User: The target is a bacterial sterol-binding protein, possibly one domain of it.
Target sequence: MATNPSDFFAAKAEQLQGASGALDGINATYQFNLSGDDGGNWVIQLSDENKEVREGEEEDAQCVISMTAEDFMAMIGGSLNPQMAFMTGKLRVKGDMGLALKLQSVLA
Starting binder, an antibody Fv (VH, then VL): VH: EVKLEESGGGLVQPGGSMKLSCVASGFTFGNYAMNWVRQSPEKGLEWVAEIGTKSNNYGTHYAESVKGRFTISRDDSKSSVYLQMNNLRPEDTGIYYCTRKQFTFLLYWGQGTLVTVSA VL: DIVLTQSPASLAVSLGQRATISCRASESLDGPLSTALNWFQQKPGQPPKLLIYSASTLNSGVPARFSGSGSGTDFSLNIHPMEEDDIAMYFCQQDFTLPLTFGGGTKLEIK

The predicted pose of the binder on its target:
């Protein structure tokens, strides 16, 4: 059960190791910078051959997502609408906005 | 394993009241918005209500057709969501599903409980 | 409220052939972070099952013979090759804004 971002990304790593084909066609690196209590930095690196989740930062990430850890978990759980989070500045995107359109698929 | 189990459906006369319950397991219940969706032959699938989490002060939203008559609530300590239905009409007849939202998706569904509103 | 119009209402397809179901939305479902159109399958006596979300992403465990496409207001669900297990009702659903709304459904049968 994912109760905080660390648990969420650990579960995502496990999911991606077992899941084939779900995110094929996405060749990109996503950086997540989550602030506040239970915050941290995570990278999701996607290609058809390899799908990896790790703690840390990647200078070459094409899409960088910044928000509080609290807002991140609310978004995952459906109480914070991602479109509203973006429009109100609770979720900030740097880099490729086309990759941001795939964010819900990547995080689902 | 995520499980959602609805209960409380049955036969009720127009103007009557009924309370549906949904008990959840297999996830941290308090982190997820919960929804009711109903289904009837005449109207198909129809979203009814949503209740959020502590993060949005348990905000509630209702379909216009049920606003003022139905109340969604939750008890996180019991991993349960409820739908209090008052002043029931024949149009409220249907199978009522409890669903768990992930992001914007209605990802997990219960088996449903039948509500029949008939004279 | 966003209205979703499915066509056809009923479709019969021979085993091994392609089934195509269309969904048209009364407003664009393109948001800054997603295309908010989902597809559900429902077999008799069962709840709806999420097949595709964000227009084209297959939910976990869904066979690759299902695919979704489209953007804006026009969307399609494709099933190829058609198998007996695919006999069901199919619904599109938008999660762009509340109220969440569903298409009227398409009954898919074997020809």
Every structure and binding outcome here is computed by a structure prediction model; no assay has measured any of them. H: and L: mark the binder's chains, numbered sequentially, and residues without a prefix are the target's. Does H:S55K/H:F105Y make the binder–target association less stable?

Expert: Yes, the association is predicted to become much less stable. In the second heavy CDR, H:S55 hydrogen-bonds to S79, while H:K55 makes only a faint contact with E70. In the third, H:Y105 gains packing on Q104, where H:F105 had only slight contact, and H:N56 now packs on S79. Lysine's length and charge may simply fit less easily than a small serine, but the two edits aren't separated. The parent sequence stays as it was.

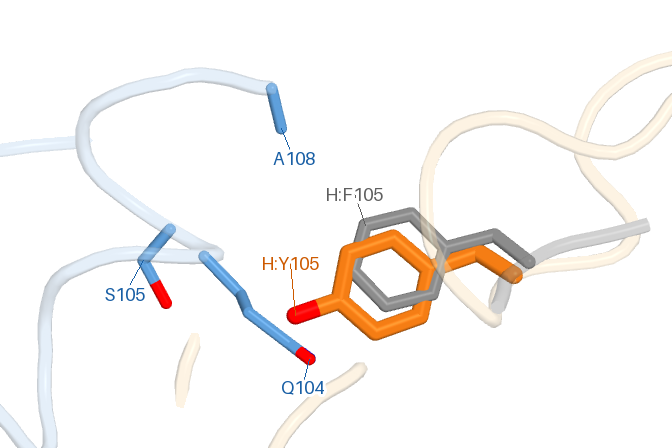
H:F105Y near target Q104, S105 and A108, with the old side chain in gray, the new one in orange and the target in blue. Each close-up shows one of several predicted models, with close polar atoms joined by dashes; some don't hold up in repeat predictions, and the text doesn't count them.

User: Does the H:K101L/L:Y53S variant bind the target less well than the parent sequence?

Expert: Yes, less well, by prediction. H:L101, in the third heavy CDR, still packs on G78 as the lysine did. L:Y53, a framework residue beside the second light CDR, packs on S105; L:S53 hydrogen-bonds to S105 instead. H:Q102 also gains packing on A108. Serine offers much less surface than tyrosine, which may be the cost. The parent sequence is unchanged.

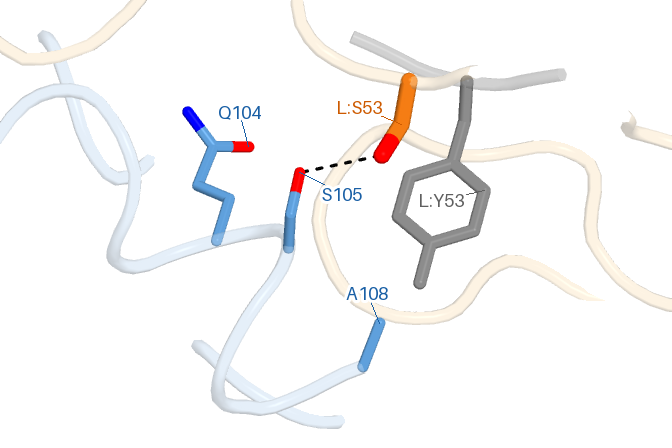
L:Y53S beside target Q104, S105 and A108.

User: Tag the H:N31F/H:Y32L/L:S54K variant with one of: better, worse, tie.

Expert: Worse, by a wide predicted margin. In the parent sequence, two neighbors in the first heavy CDR hold the target: the H:N31 side chain hydrogen-bonds to the backbone of A2, and H:Y32 packs on G77. L:S54, in the second light CDR, only grazes Q104. The model doesn't settle on a binding arrangement for the variant, so its new contacts can't be read. One plausible factor is that phenylalanine can't replace asparagine's side-chain hydrogen bond. None of the edits is kept.

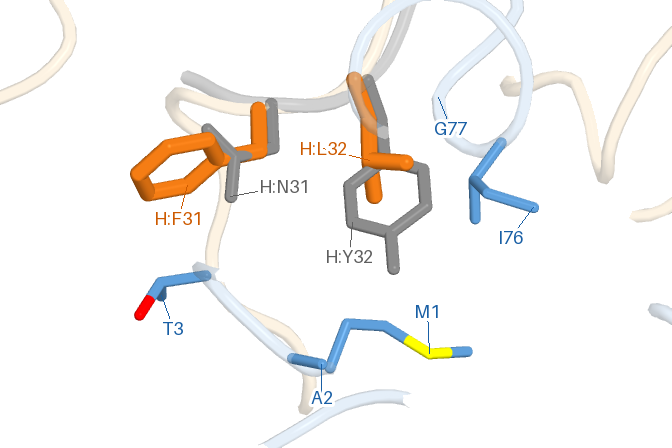
H:N31F and H:Y32L, drawn with target M1, A2, T3, I76 and G77.

User: Does the H:F27I/L:G31R/L:S34E variant lose affinity for the target?

Expert: Yes, a large loss of affinity is predicted. H:F27 sits at the start of the first heavy CDR and has slight contact with M1. In the first light CDR, L:G31 lies close to Q83 and L101, and L:S34 hydrogen-bonds to Q83 and Q104. No trustworthy placement emerges for the replacements. Putting large, charged side chains where glycine and serine sat probably crowds this loop, though H:F27I could contribute. The parent sequence stands.

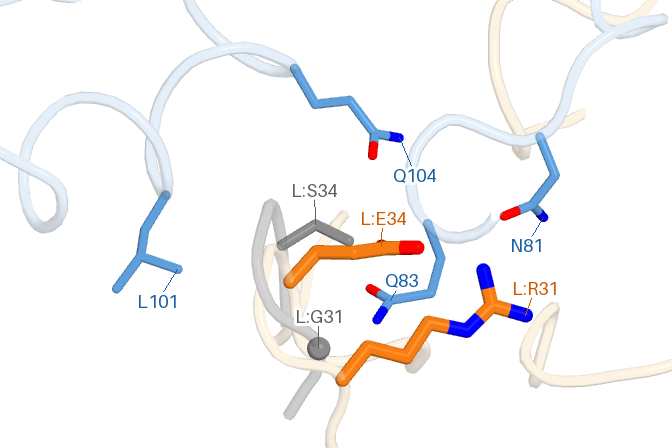
L:G31R and L:S34E, with target N81, Q83, L101 and Q104.

User: Does H:G52Y/H:F105L/L:Y53R make the association less stable?

Expert: No, the association is predicted to become more stable. H:G52, in the second heavy CDR, has no steady contact, whereas H:Y52 packs on S79. H:L105 keeps the slight contacts with Q104 and A108 that phenylalanine had. L:R53 trades tyrosine's packing on S105 for a side-chain hydrogen bond to that residue's backbone. Nearby, H:T53 gains a backbone hydrogen bond to S79, H:N56 packs on S79, and L:P32 reaches P82. Against that, H:T28 loses T3, H:Y32 loses G77 and H:S55 loses its bond to S79. Tyrosine's added surface at position 52 may help, but the gain belongs to the three edits together. All three enter the parent sequence.

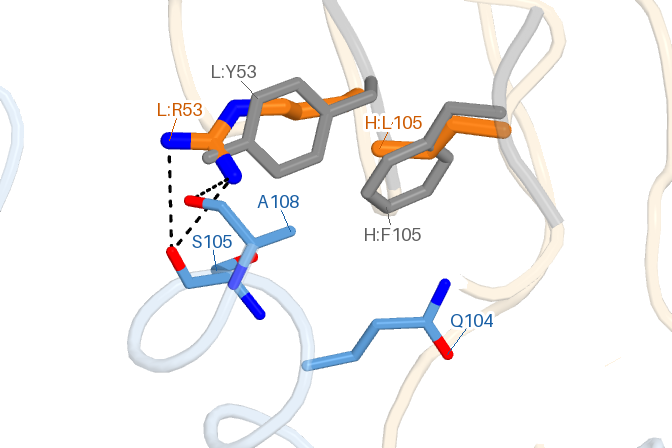
H:F105L and L:Y53R around target Q104, S105 and A108.

User: Does the L:G31L/L:L33T/L:D95N variant bind less well than the parent sequence?

Expert: Yes, far less well, according to the model. L:L33, in the first light CDR, packs on M75, P82, L91 and L103, and its backbone pairs with that of Q104. L:G31 and L:D95, the latter in the third light CDR, make only slight contacts. The variant's own contacts can't be read with confidence. Threonine is smaller and more polar than leucine, so it probably suits this greasy pocket poorly. The parent sequence is kept.

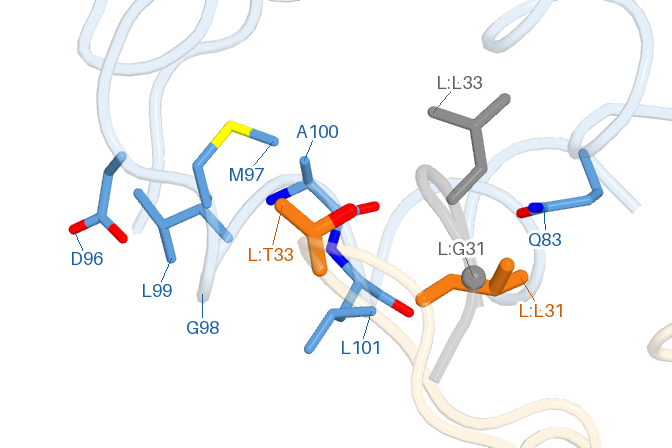
L:G31L and L:L33T laid onto the earlier design's pose, with target Q83 and D96 to L101.

User: Tag the L:P32T/L:F96T variant: better, worse or tie?

Expert: Worse, and predicted to be much worse. In the first light CDR, L:P32 packs on P82, Q83, F86 and L91. L:T32 keeps F86 and gains hydrogen bonds to Q83 through both backbone and side chain. In the third, L:F96 packs on Q83 and makes a backbone hydrogen bond to N81; L:T96 retains only a light touch on N81. H:Y32 gains G77 and L:L33 gains A100, but L:L33 loses M75 and L:S54 loses a hydrogen bond to S105. Losing the aromatic ring at L:96 is a likely cost, though the edits aren't separated. Neither is carried forward.

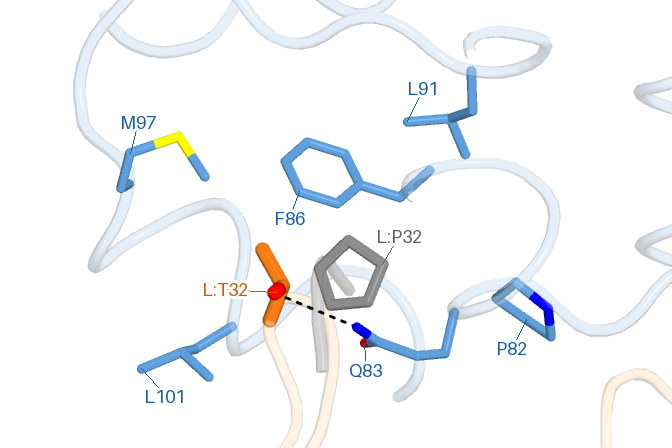
L:P32T facing target P82, Q83, F86, L91, M97 and L101.

User: Does the H:N56G/H:F103P variant lose affinity?

Expert: Yes, a severe loss is predicted. H:F103, in the third heavy CDR, packs on M75, I76, Q104, L107 and A108, and its backbone pairs with that of I76. H:N56, in the second, packs on S79. The model gives no dependable arrangement for either replacement. Proline has no aromatic ring to cover that hydrophobic patch, which may explain much of the drop, but H:N56G also removes a side chain. The parent sequence remains.

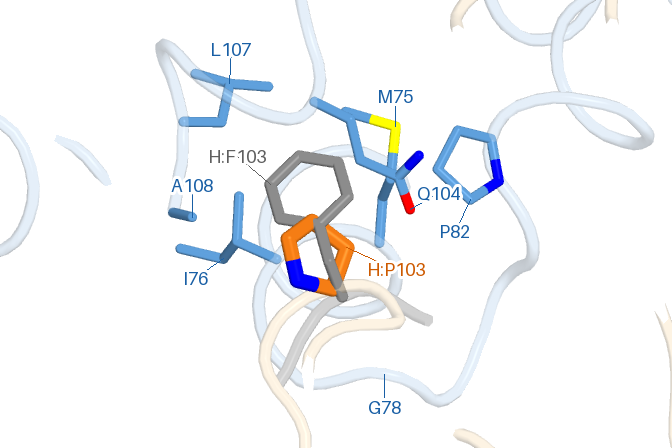
H:F103P among target M75, I76, G78, P82, Q104, L107 and A108.

User: Does L:P32V/L:R53Y make the association less stable?

Expert: No, it is predicted to become more stable. L:V32 gives up proline's packing on P82 and L91 but keeps Q83 and F86, and gains a backbone hydrogen bond to Q83. L:Y53, the starting residue restored, packs on S105 and A108 where arginine hydrogen-bonded to the backbone of S105. L:L33 gains A100, while L:S54 loses a hydrogen bond to S105. Tyrosine's broad aromatic surface may suit this spot, but the edits share the credit. Both join the parent sequence.

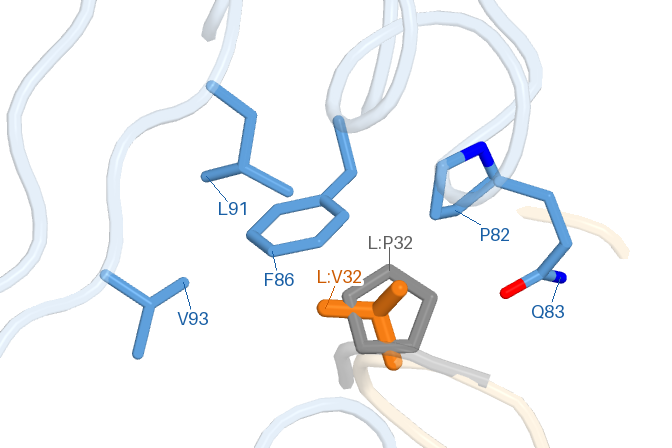
L:P32V with target P82, Q83, F86, L91 and V93.

User: Does the H:N56K/H:F103G/L:T35S variant bind less well than the parent sequence?

Expert: Yes, far less well, by prediction. The binder shifts to other parts of the target: H:K56 forms a salt bridge with D60, H:G103 makes a backbone hydrogen bond to N41, and L:S35 lies near R92. Gone are H:N56's packing on S79 and H:F103's on M75, I76, Q104 and L107. L:L33 loses A100, and L:S34 loses its bonds to L101 and Q104. Glycine has no side chain to fill phenylalanine's place, a probable reason the original placement fails. The parent sequence is unchanged.

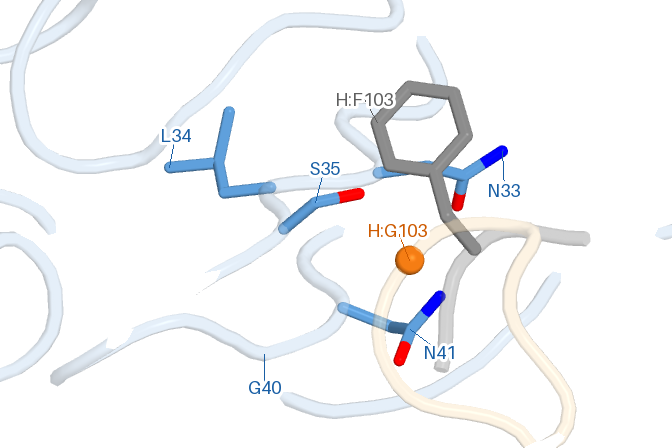
H:F103G in the new pose, with the old binder laid onto it, near target N33, L34, S35, G40 and N41.

User: Tag the H:A33Y/H:F103L/L:L33F variant: better, worse or tie?

Expert: Worse, with a large predicted drop. H:A33, in the first heavy CDR, pairs backbone to backbone with G77 and packs on G78. H:F103 and L:L33 supply the main hydrophobic contacts of their chains. With all three changed, no reliable pose is found. Tyrosine is far bulkier than alanine and may not fit so close to G78, but any of the edits could be responsible. All are dropped.

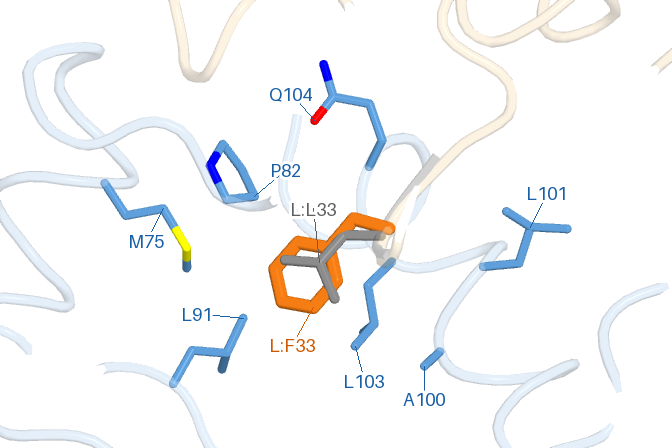
L:L33F with target M75, P82, L91, A100, L101, L103 and Q104.

User: Does the H:N56F/L:L33P variant lose affinity?

Expert: Yes, a large loss of affinity is expected. H:F56 actually gains contact, packing on A74 and L80 as well as S79. L:P33 keeps P82 and L103, adds Q104, and pairs its backbone with L103 and Q104, but it no longer reaches M75, L91 or A100. L:S34 also loses its hydrogen bond to Q104, and L:Y53 moves from S105 to Q104. Proline's smaller greasy surface probably fills the pocket less well than leucine's. The parent sequence holds.

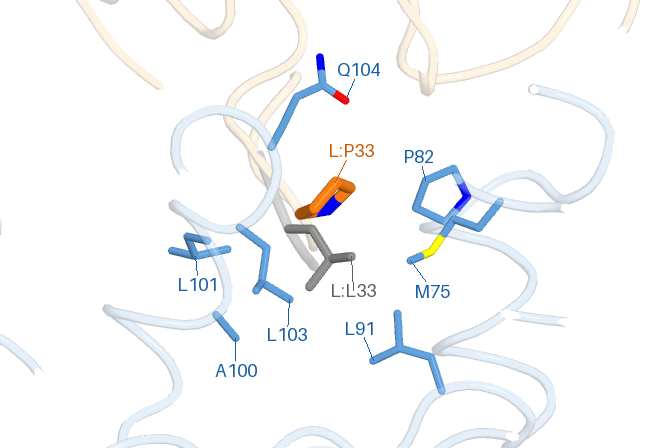
L:L33P with target M75, P82, L91, A100, L101, L103 and Q104.

User: Does H:N56D/L:L33T/L:T57S make the association less stable?

Expert: Yes, much less stable in the model. H:D56 still packs on S79 and adds a hydrogen bond to it. L:S57, in the second light CDR, keeps threonine's hydrogen bond to S105 but not its packing. L:T33 holds P82, L103 and the backbone pairing with Q104, yet loses M75, L91 and A100. L:V32 gains backbone pairing with L101. The smaller, more polar threonine at L:33 is the likeliest weakness, though not an isolated one. No edit is kept.

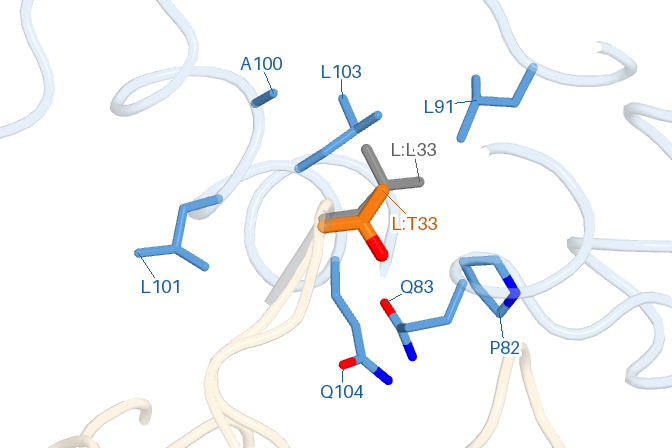
L:L33T near target P82, Q83, L91, A100, L101, L103 and Q104.

User: Does the L:L33G/L:S34H/L:S54I variant bind less well than the parent sequence?

Expert: Yes, far less well, by prediction. Besides L:L33's pocket contacts, the parent sequence has L:S34 pairing with the backbone of L101 and both hydrogen-bonding to and packing on Q104. L:S54 is peripheral, brushing Q104 and S105. The variant yields no pose clear enough to interpret. Glycine leaves the pocket without a side chain, a plausible cause, but histidine next door may matter too. The parent sequence stays.

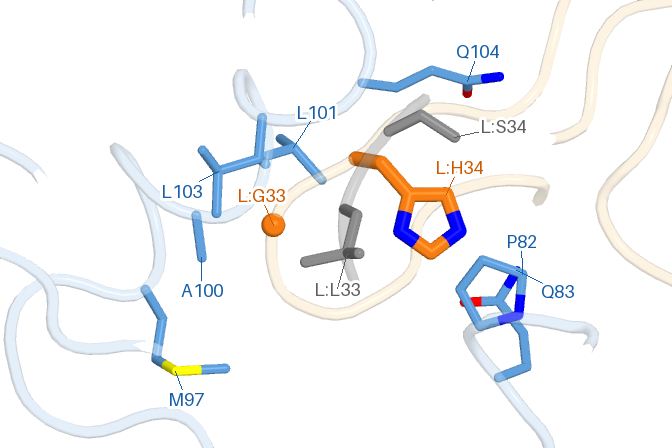
L:L33G and L:S34H laid onto the earlier pose, with target P82, Q83, M97, A100, L101, L103 and Q104.

User: Tag the L:V32M/L:S54Q variant: better, worse or tie?

Expert: Worse, again by a wide predicted margin. L:M32 keeps the backbone hydrogen bond to Q83 and the packing on F86, but not the packing on Q83. L:Q54 gains a hydrogen bond to Q104, H:N31 one to the backbone of A2, and H:T53 one to S79. Meanwhile L:L33 loses M75, L91 and L103. Methionine is longer than valine and may disturb its leucine neighbor, although L:S54Q can't be ruled out. Neither edit is adopted.

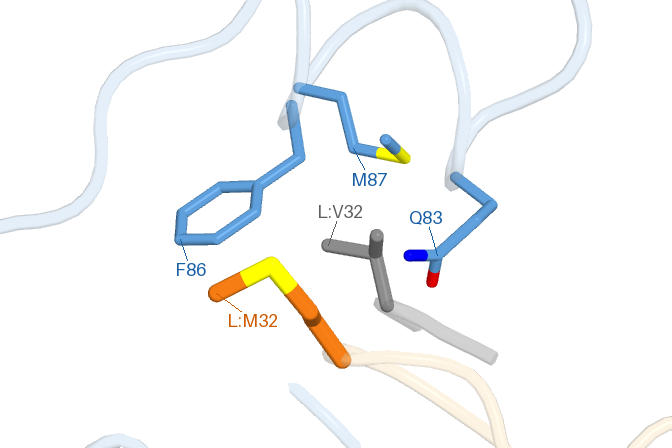
L:V32M in the new pose, with the old binder laid onto it, near target Q83, F86 and M87.

User: Does the H:T28H/L:L33R/L:Y53D variant lose affinity?

Expert: Yes, a large loss is predicted. H:T28, in the first heavy CDR, packs on M1; L:Y53 packs on S105 and A108; L:L33 fills its hydrophobic pocket. The model can't place the replacements convincingly. Arginine's charge is probably unwelcome among M75, P82, L91, A100 and L103, but the other two edits also remove contacts. The parent sequence is retained.

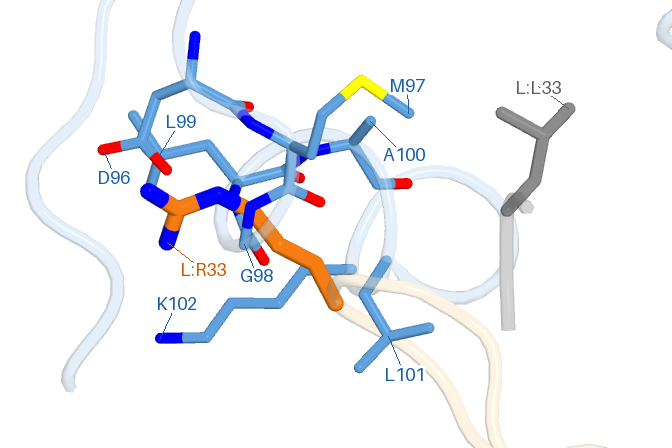
L:L33R laid onto the earlier pose, with target D96 to K102.

User: Does H:F103I/L:G31L/L:T35E make the association less stable?

Expert: Yes, far less stable, the model predicts. H:I103 keeps the backbone pairing with I76 and packs on I76, P82, Q104 and L107, but loses M75. L:L31 packs on Q83, while L:E35 loses threonine's slight contact with L101. H:T28 gains T3, H:N31 the backbone of A2, and H:T53 a hydrogen bond to S79. In the light chain, L:V32 loses its bond to Q83 and L:L33 loses M75 and L91. Isoleucine lacks phenylalanine's aromatic ring, which may matter, but the light-chain edits could matter as much. The parent sequence stands.

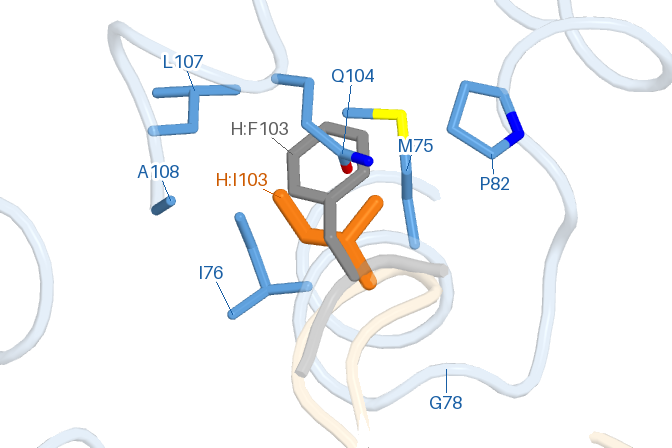
H:F103I among target M75, I76, G78, P82, Q104, L107 and A108.

User: Does the H:N31Q/H:Y52P/H:L105F variant bind less well than the parent sequence?

Expert: No, it is predicted to bind better. H:N31 has only slight contacts around M1, A2, T3 and G77, while H:Q31 packs on T3. H:P52 still packs on S79, as tyrosine did. H:F105, the starting residue again, packs on A108 where leucine packed on Q104. H:T53 gains a hydrogen bond to S79, H:S55 packs on E70, and L:F96 adds a backbone hydrogen bond to Q83; L:Y53 loses S105. Glutamine keeps asparagine's amide on a longer chain, which may help it reach T3. The three edits share the credit, and all enter the parent sequence.

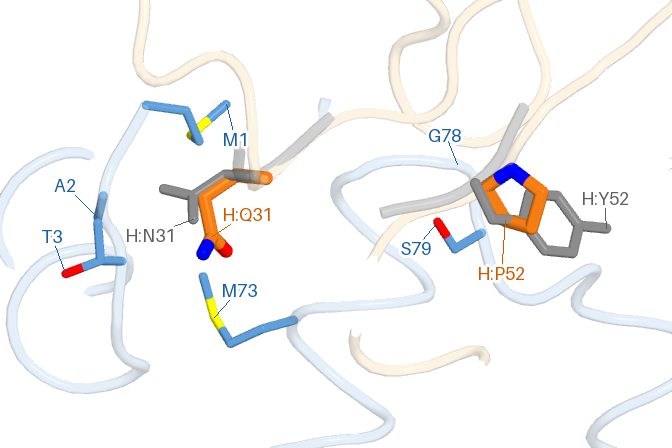
H:N31Q and H:Y52P near target M1, A2, T3, M73, G78 and S79.

User: Which design is best overall, and how does it differ from the start?

Expert: It is this last one, predicted to bind far better than the starting design. The net changes are H:N31Q, H:G52P and L:P32V, since H:105 and L:53 have returned to their original residues.
Final binder (VH, then VL): VH: EVKLEESGGGLVQPGGSMKLSCVASGFTFGQYAMNWVRQSPEKGLEWVAEIPTKSNNYGTHYAESVKGRFTISRDDSKSSVYLQMNNLRPEDTGIYYCTRKQFTFLLYWGQGTLVTVSA VL: DIVLTQSPASLAVSLGQRATISCRASESLDGVLSTALNWFQQKPGQPPKLLIYSASTLNSGVPARFSGSGSGTDFSLNIHPMEEDDIAMYFCQQDFTLPLTFGGGTKLEIK

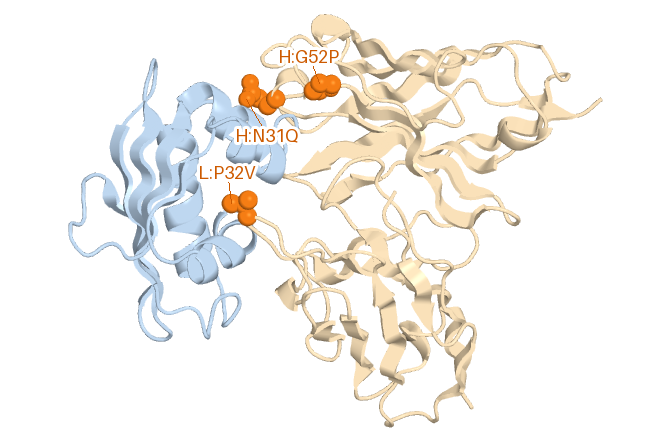
The whole final complex, with the target in pale blue, the binder in pale orange and the side chains that differ from the start as orange spheres.

User: What does this target want from a binder?

Expert: The predictions favor two hydrophobic anchors. L:33 wants leucine, set among M75, P82, L91, A100 and L103; variants with threonine, phenylalanine, proline, glycine or arginine there all fall far behind. H:103 wants phenylalanine against M75, I76, L107 and A108; proline, glycine, leucine and isoleucine all appear in much weaker variants. Each of those variants carries other edits, so the pattern is suggestive, not proof.

Around the anchors, small or polar residues look right. L:S34 serves L101 and Q104, and variants with glutamate or histidine there do badly. H:A33 sits close to G77 and G78, where bulk is a risk. H:31 seems to favor a polar amide near T3. Around S79, H:P52, H:T53 and H:N56 work together; every change tried at H:N56 came with a change at H:F103 or L:L33, so its own importance is unresolved.

At L:32, valine appears in the best design, while threonine and methionine appear only in weaker variants. L:53 favors tyrosine beside A108; arginine was tolerated in one improved combination, but serine and aspartate were not. L:F96 is worth keeping for its contact with Q83.

What to avoid, as far as the predictions go, is charge or lost greasy surface in the L:33 pocket, loss of the aromatic ring at H:103, and large side chains at L:G31. Extra contacts at the edge did not make up for a disturbed anchor.